# An antibody Fv against a winged helix-turn-helix regulator

The starting design was an antibody Fv that sat against a winged helix-turn-helix transcriptional regulator from the Bacteroidota/Chlorobiota group, mainly through CDR-L2, CDR-L1 and CDR-H3.

Target: MRIFAKTDVEMDNVELNAKKLEQLASRLKAIAHPVRIAIIEMLSNDSRLSVTEIYQLLDIEQAAASHHLNIMKNKGILESRREGKKIFYSLQNESLSEIIQCVNKCKD

Starting design: VH: EVQLVQSGAEVKKPGSSVKVSCKASGYTFTDHDMNWVRQAPGQGLEWMGEIDPEDGETFYAQKFQGRVTITADKSTSTAYMELSSLRSEDTAVYYCARNGYYKRKGGEFDYWGQGTTVTVSS VL: DIQMTQSPSSLSASVGDRVTITCRISENISYNLAWYQQKPGKAPKLLIYAVKLLADGVPSRFSGSGSGTDFTLTISSLQPEDFATYYCQHGNKHTATFGQGTKLEIK

In silico complex, binder last:
Amino acid sequence: MRIFAKTDVEMDNVELNAKKLEQLASRLKAIAHPVRIAIIEMLSNDSRLSVTEIYQLLDIEQAAASHHLNIMKNKGILESRREGKKIFYSLQNESLSEIIQCVNKCKD
Amino acid sequence: EVQLVQSGAEVKKPGSSVKVSCKASGYTFTDHDMNWVRQAPGQGLEWMGEIDPEDGETFYAQKFQGRVTITADKSTSTAYMELSSLRSEDTAVYYCARNGYYKRKGGEFDYWGQGTTVTVSS
Amino acid sequence: DIQMTQSPSSLSASVGDRVTITCRISENISYNLAWYQQKPGKAPKLLIYAVKLLADGVPSRFSGSGSGTDFTLTISSLQPEDFATYYCQHGNKHTATFGQGTKLEIK
Repeated sequence: MRIFAKTDVEMDNVELNAKKLEQLASRLKAIAHPVRIAIIEMLSNDSRLSVTEIYQLLDIEQAAASHHLNIMKNKGILESRREGKKIFYSLQNESLSEIIQCVNKCKD
Repeated sequence: EVQLVQSGAEVKKPGSSVKVSCKASGYTFTDHDMNWVRQAPGQGLEWMGEIDPEDGETFYAQKFQGRVTITADKSTSTAYMELSSLRSEDTAVYYCARNGYYKRKGGEFDYWGQGTTVTVSS
Repeated sequence: DIQMTQSPSSLSASVGDRVTITCRISENISYNLAWYQQKPGKAPKLLIYAVKLLADGVPSRFSGSGSGTDFTLTISSLQPEDFATYYCQHGNKHTATFGQGTKLEIK
């Protein structure tokens, strides 16, 4: 019989909190890229942009834009929706956009 | 073809209300927010507010808060703007304008109604 | 509460001229800025959205640029049909503010 039954519950709570922090760190790491920050800013305020609009605004190749968008979608930062022949991207929620806007208000 | 057709010109007395309609066709009415913008004679464009026709959620410019009511009727694909307690400075052309693309926010208005002239005079 | 200032408020130019119109906003936003053309007695027409993307059917002589708080509409070679009033617009999910307009007249 394990003598840490109460400790196991506290360790489970600590493990759960640690998993939350690791997930947060993973998402922050995924957005720590100039292109991905620019994508989040472009999609702020419930904006939606097609893949074509995104790579044109960033002045990058389509494959590069698709690469970033796929990573951000797989990390739960973005979502996509088909509308006719176009696929539009939007933020899963505004939380990261709000953080970036706060950082931008500090200016240099 | 997307079209926004507005109701006809109105002449109103100070203190009264006006209700302008905007009938949409050529697209799924509930897929795009509808905006109201006015323009006083010789003046610039002034945004009044918007509505999401799907759920009726509205946002109003602070200047018009309390006097403007924007509504939408899904069954007729028609948006309405009502402005109360009219004053002479409310004399303007009133436009409806649609946000581009499905649920896109933040203000590229790709289609506009023809405008409705509202004249407020005693 | 975004303040928007267009410059100049009016200008005169000749067919074939290159024209620039600027829009300054009080708060830094990313790419949510549009330009409209309005002729007398007509509704505004969308020219540019998202700072630099051309709306459908707009001639390539129109272009948009800018970042931060300063934005520019350029007409590379003015045509007779381009004499109009031009407005910039900045908005987010709850607001849409217009500049005061720039009237472009024939010289």

Numbering runs sequentially along each chain. Light-chain Ala50, Lys52 and Leu53 gathered around Leu57 on a target helix, while framework residue Tyr49 of that chain hydrogen-bonded to target Glu53. Light-chain Tyr31 rested on target Met42, and heavy-chain Tyr101 and Tyr102 lay against target Phe88 and Glu83, respectively.

All structures and binding changes here were computed, not measured. Each variant was made from, and compared with, the current lead, meaning the best design up to that point.

## CDR-L2 and the edges of the interface

Light-chain Lys52Leu was predicted to weaken binding. The lysine had lain against target Leu57 and hydrogen-bonded to its backbone. A leucine side chain cannot make that bond, which may explain the loss, although the variant could not be placed reliably on the target.

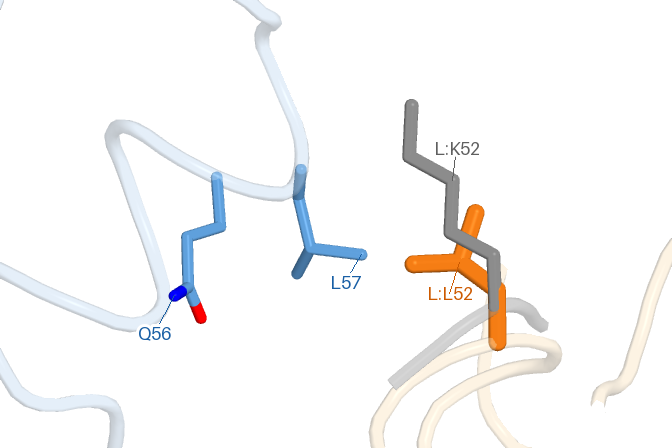
Light-chain Lys52Leu near target Gln56 and Leu57, with the old side chain gray, the new one orange and target residues blue. Dashes in these pictures mark polar contacts in a single prediction; the discussion ignores those that don't recur across predictions.

With heavy-chain Arg104Gln, the complex was expected to form less readily. This CDR-H3 arginine had only grazed target Asp46 and Arg48, and the variant's position was uncertain. Losing an attraction to Asp46 might have mattered, but such light contacts explain little.

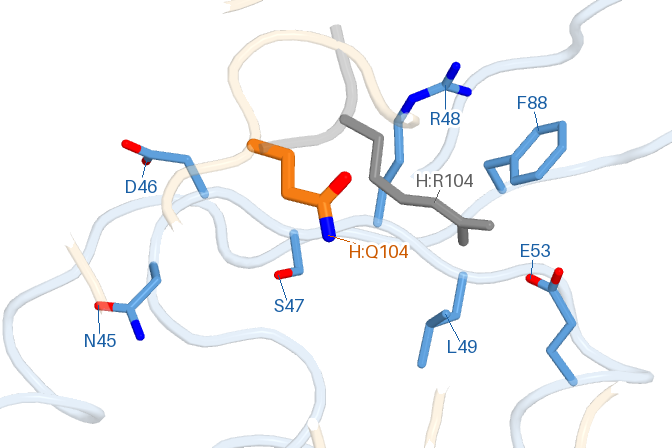
Heavy-chain Arg104Gln with target Asn45 through Leu49, Glu53 and Phe88.

Light-chain Tyr49Ser left the current lead as the better predicted binder. No dependable arrangement emerged for the variant, but serine was probably too short to replace the tyrosine's hydrogen bond to target Glu53. Keeping a hydroxyl helps only if it can reach its partner.

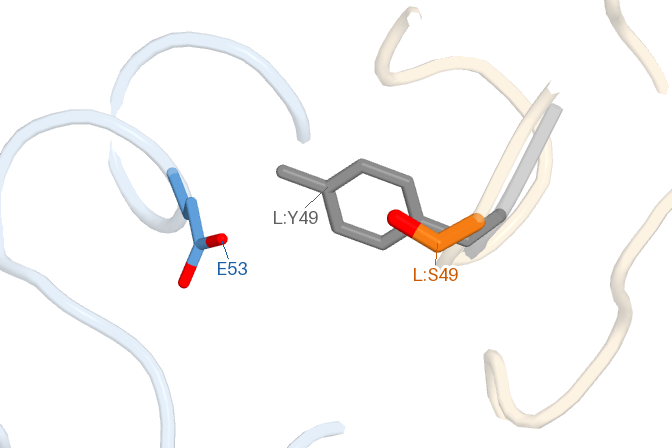
Light-chain Tyr49Ser beside target Glu53.

Light-chain Leu53Arg was modelled as an affinity-reducing change. The leucine had nestled against target Glu53, Gln56 and Leu57. Arginine might in principle pair with the glutamate, but the variant found no convincing fit, suggesting that compact nonpolar packing was worth more here.

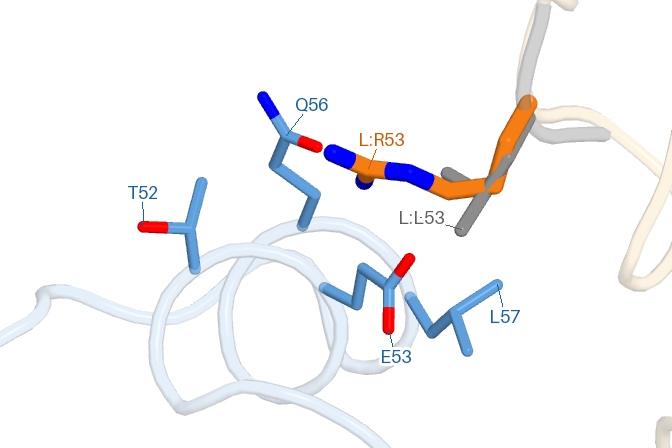
Light-chain Leu53Arg, laid onto the earlier design's pose, with target Thr52, Glu53, Gln56 and Leu57.

Light-chain Leu53His was also predicted to weaken binding. Its contacts could not be assigned with confidence. Histidine is shorter than arginine, but its flat, polar ring may have been a poor substitute for leucine's branched hydrocarbon against the target helix.

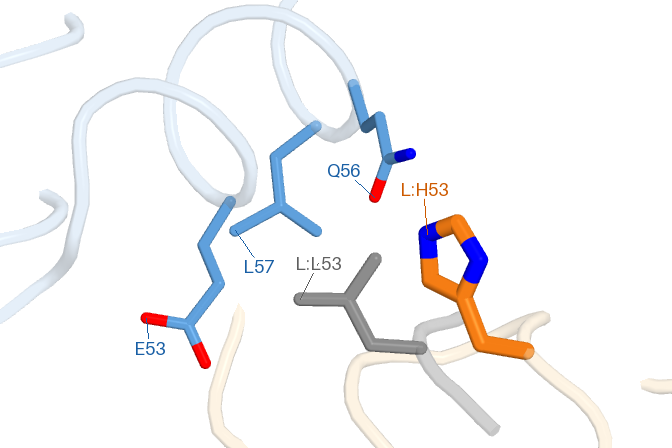
Light-chain Leu53His with target Glu53, Gln56 and Leu57.

With light-chain Asn92His, the complex was expected to form about as readily as before. This CDR-L3 position went from having no consistent contact to brushing target Asn45, and heavy-chain Tyr101 gained packing and a hydrogen bond with target Glu53. The added contacts brought no clear benefit, and the mutation was not kept.

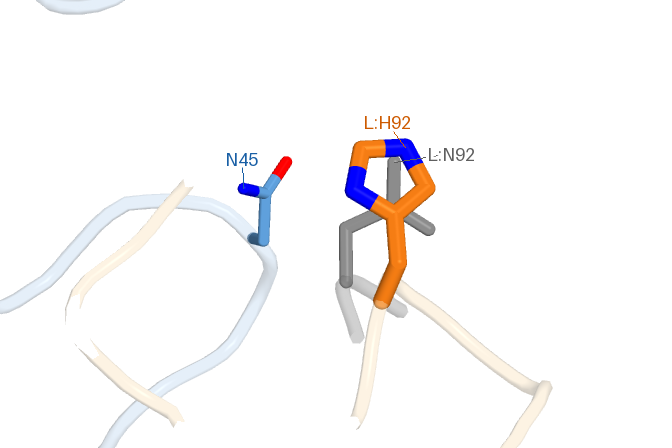
Light-chain Asn92His beside target Asn45.

Light-chain Leu53Tyr fell short of the current lead in predicted binding, and its placement was unresolved. Arginine, histidine and tyrosine are all bulkier and more polar than leucine, so the surface formed by target Glu53, Gln56 and Leu57 seemed to prefer a modest aliphatic partner.

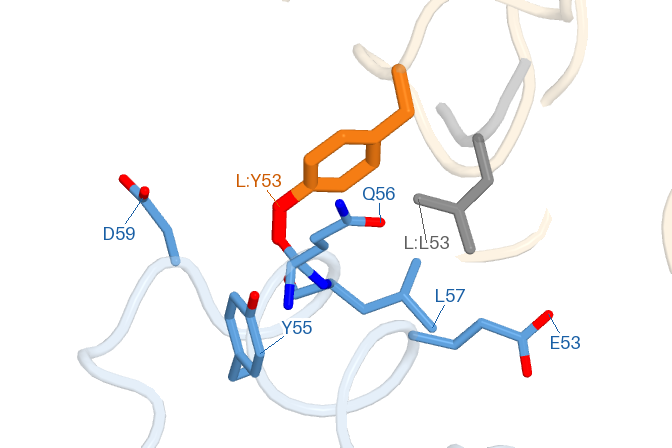
Light-chain Leu53Tyr with target Glu53, Tyr55, Gln56, Leu57 and Asp59.

## The CDR-H3 tyrosines and the light-chain loops

Heavy-chain Tyr101Asp/Tyr102Trp, together with light-chain Ala50Ile, was computed to be roughly affinity-neutral. The binder shifted on the target. The new aspartate kept the contact with target Phe88 and formed a salt bridge to target Lys86, but also approached the like-charged target Glu53. The tryptophan spread beyond target Glu83 onto Arg48, Arg81 and Phe88, while the isoleucine met target Leu57 as alanine had. Gains and costs may have cancelled, and none of the three was retained.

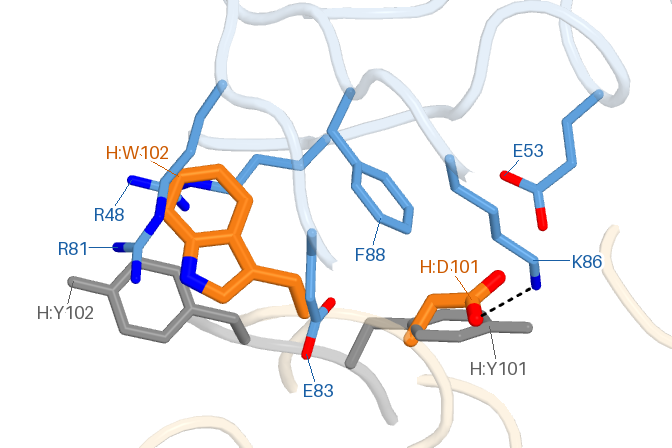
Heavy-chain Tyr101Asp/Tyr102Trp with target Arg48, Glu53, Arg81, Glu83, Lys86 and Phe88.

Heavy-chain Tyr102Met was predicted to leave binding essentially unchanged. The flexible methionine still touched target Glu83 and also reached Arg48 and Arg81. In this arrangement the position apparently did not need a ring, but the lead kept its tyrosine.

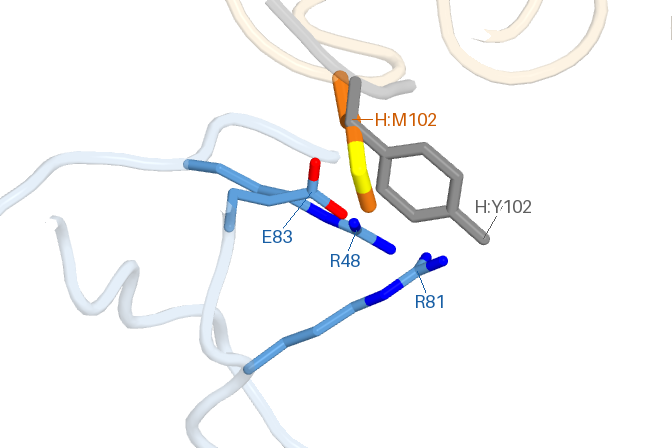
Heavy-chain Tyr102Met with target Arg48, Arg81 and Glu83.

With light-chain Asn32Arg, the complex was expected to form more readily. The CDR-L1 asparagine had made no lasting contact, whereas arginine hydrogen-bonded to the backbone of target Ser44 and Asn45, and to target Ser47. Its length and multiple hydrogen-bond donors probably suited this loop, since loops often leave carbonyl oxygens exposed. This variant became the current lead.

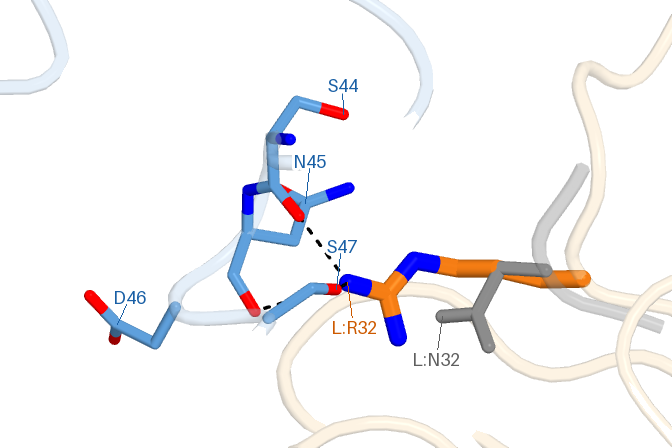
Light-chain Asn32Arg with target Ser44, Asn45, Asp46 and Ser47.

Light-chain Arg32Gln/Tyr49Asn/Ala50Lys left the current lead as by far the better predicted binder. It replaced the arginine bonded to the target loop, the tyrosine bonded to target Glu53 and the small residue against target Leu57, and no trustworthy pose resulted. Shorter polar side chains and a charge beside a leucine could each have hurt, but their effects could not be separated.

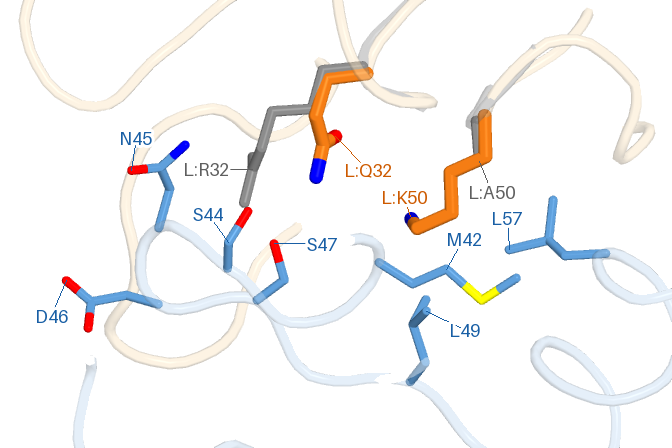
Light-chain Arg32Gln/Ala50Lys, laid onto the earlier design's pose, with target Met42, Ser44 through Ser47, Leu49 and Leu57.

## CDR-H3 and the surrounding light-chain contacts

Heavy-chain Lys103Ser was modelled as a strongly affinity-enhancing change. The lysine had only skimmed target Asp46, and serine made no regular contact of its own. The gains appeared elsewhere: heavy-chain Tyr102 hydrogen-bonded to the backbone of target Met42, and light-chain Tyr31 settled against target Glu41. Removing a long, charged side chain may have let its neighbours seat better. The mutation joined light-chain Asn32Arg in the current lead.

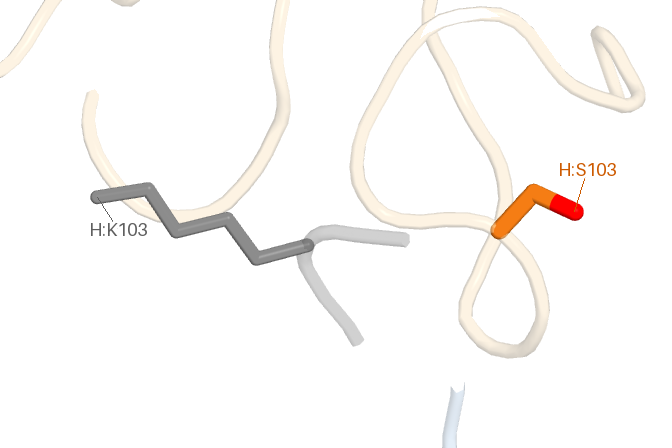
Heavy-chain Lys103Ser, with the old binder laid onto the new pose and no target residue close enough to be drawn.

Light-chain Leu53Pro was predicted to weaken binding. Proline kept the leucine's contact with target Glu53 but not with Leu57. Light-chain Ala50 also lost its packing on that target leucine, and light-chain Lys52 its bond to the backbone there. New hydrogen bonds from heavy-chain Ser103 and light-chain Arg32 apparently did not compensate. Proline is nonpolar, but it may have been too short or rigid to hold CDR-L2 against the helix.

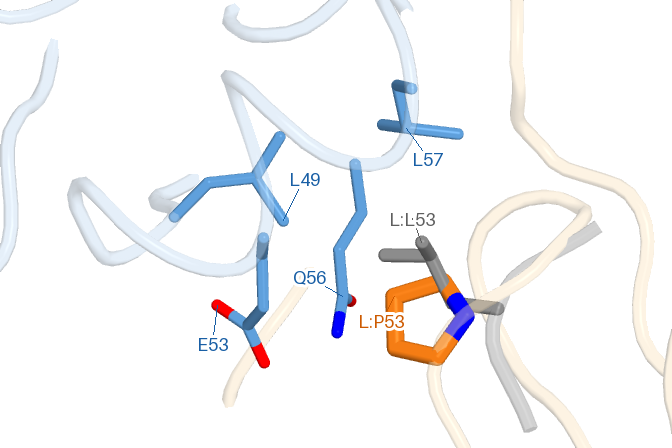
Light-chain Leu53Pro with target Leu49, Glu53, Gln56 and Leu57.

With heavy-chain Tyr101Gln, the complex was expected to form about as readily. The tyrosine had by now come to lie against target Arg48, bonding to it through its own backbone, and glutamine offered a side-chain hydrogen bond instead. Light-chain Arg32 and Asn92 also adjusted their bonding to target Ser44 and Asn45. The exchange looked even, and the lead did not change.

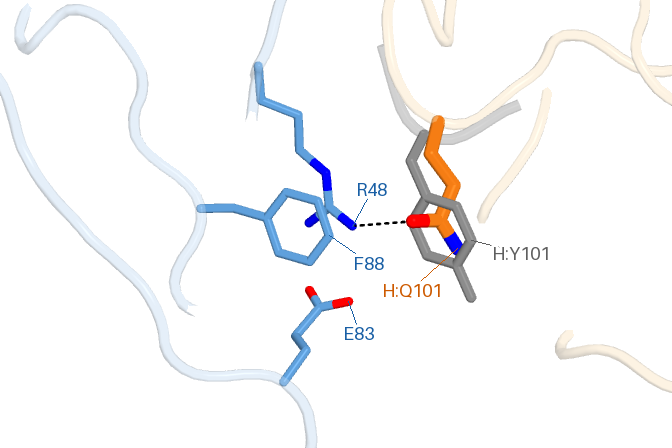
Heavy-chain Tyr101Gln with target Arg48, Glu83 and Phe88.

Heavy-chain Tyr102Asn fell far behind the current lead in predicted binding. Asparagine preserved the backbone-to-backbone bond with target Arg48 and the contact with Leu49, but lost the tyrosine's packing on target Ser47 and its bond to the Met42 backbone. Light-chain Tyr31 also left target Glu41. A short amide probably could not span the distance covered by the ring and its hydroxyl.

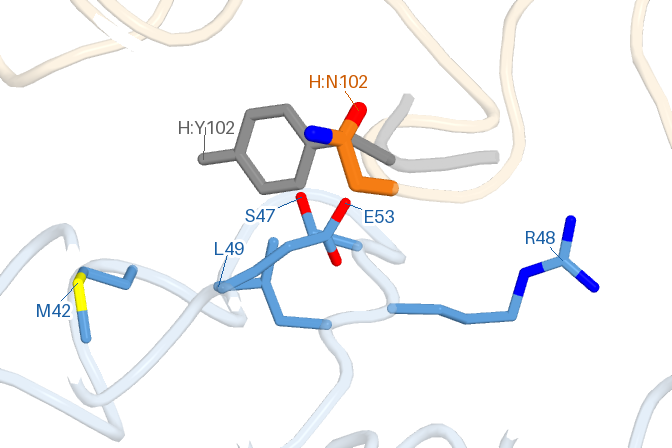
Heavy-chain Tyr102Asn with target Met42, Ser47, Arg48, Leu49 and Glu53.

Light-chain Ser30Asn was computed to be about affinity-neutral and was not kept. Serine had made glancing contact with target Glu41, and asparagine added only an equally faint one with target Ser44. This CDR-L1 position seemed peripheral enough to accept either small polar residue.

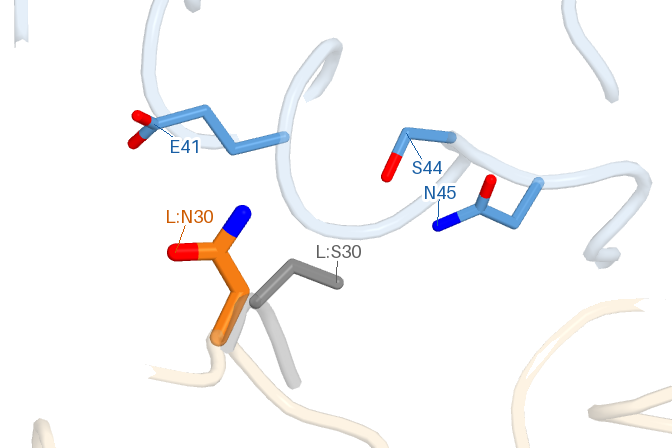
Light-chain Ser30Asn with target Glu41, Ser44 and Asn45.

Heavy-chain Tyr102Leu was predicted to weaken binding greatly. Leucine still met target Leu49, and its backbone bonded to target Ser47 and Arg48, but this position again lost its bond to target Met42. As with asparagine, light-chain Tyr31 left target Glu41 and bonded to the Met42 backbone itself, without rescuing the result. Neither polarity nor nonpolar bulk alone seemed sufficient. Methionine had been tolerated here, but in the starting design, where the position faced target Glu83.

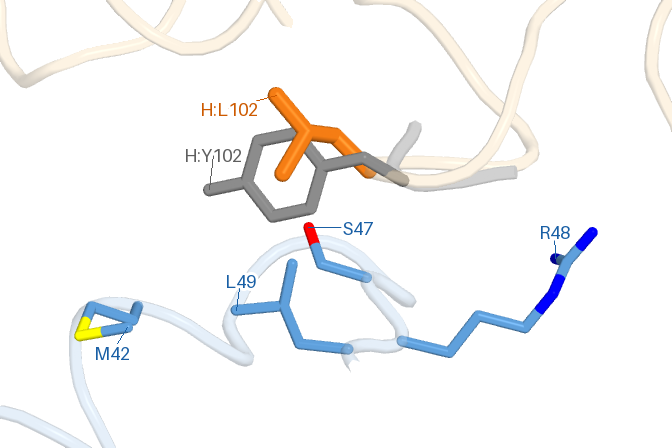
Heavy-chain Tyr102Leu with target Met42, Ser47, Arg48 and Leu49.

With heavy-chain Tyr101Gln and light-chain Ile29Val/Asn92Tyr, the complex was expected to form more readily, and all three mutations were kept. Where light-chain Asn92 had scarcely reached target Asn45, tyrosine lay against it and hydrogen-bonded to target Ser44 and target Gln101. The new heavy-chain glutamine bonded to target Arg48, while light-chain position 29 still had no steady partner on the target.

Elsewhere, heavy-chain Ser103 gained a bond to target Ser47, and light-chain Arg32 traded the backbone of target Asn45 for those of Glu41 and Met42. Because heavy-chain Tyr101Gln alone had been neutral, the new tyrosine's reach is a plausible explanation. However, an indirect effect of the valine, or cooperation among the three, could not be excluded.

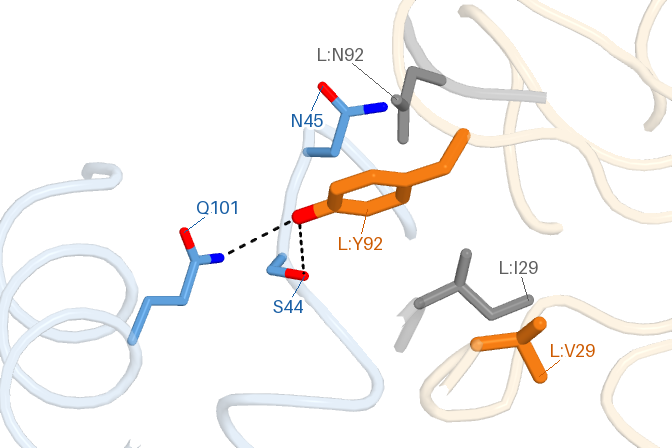
Light-chain Ile29Val/Asn92Tyr with target Ser44, Asn45 and Gln101.

## The interface as a whole

The best design carried heavy-chain Tyr101Gln/Lys103Ser and light-chain Ile29Val/Asn32Arg/Asn92Tyr, and it was predicted to bind far better than the starting design, with a confidently modelled interface.

Final design: VH: EVQLVQSGAEVKKPGSSVKVSCKASGYTFTDHDMNWVRQAPGQGLEWMGEIDPEDGETFYAQKFQGRVTITADKSTSTAYMELSSLRSEDTAVYYCARNGQYSRKGGEFDYWGQGTTVTVSS VL: DIQMTQSPSSLSASVGDRVTITCRISENVSYRLAWYQQKPGKAPKLLIYAVKLLADGVPSRFSGSGSGTDFTLTISSLQPEDFATYYCQHGYKHTATFGQGTKLEIK

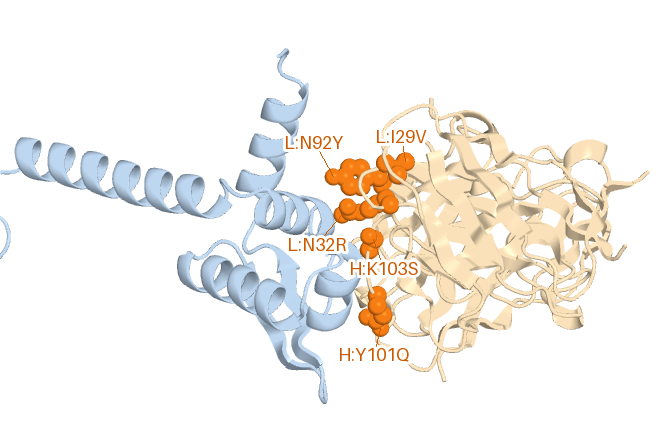
The whole final complex, with the target pale blue, the binder pale orange and side chains that differ from the start as orange spheres.

The predictions favored a binder that held two neighbouring patches of the target. The first, from Glu41 to Leu49, was a helix end and loop offering many backbone hydrogen bonds. It was best served by long side chains with donors at their tips, namely arginine at light-chain 32 and tyrosine at heavy-chain 102, alongside a small serine at heavy-chain 103. Tyrosine at light-chain 92 extended this network, although it was tested only in combination, and heavy-chain 101 accepted either tyrosine or glutamine against target Arg48.

The second patch, the target helix bearing Glu53, Gln56 and Leu57, favored the original light-chain residues: Tyr49 and Lys52 for hydrogen bonds, and Leu53 for nonpolar packing.

The predictions argued against shortening those two donors, placing a bulky polar residue or proline at light-chain 53, keeping lysine at heavy-chain 103, or exchanging heavy-chain Arg104 for glutamine. Among single mutations, they most disfavored replacing heavy-chain Tyr102 with a shorter side chain once it had reached the backbone of target Met42.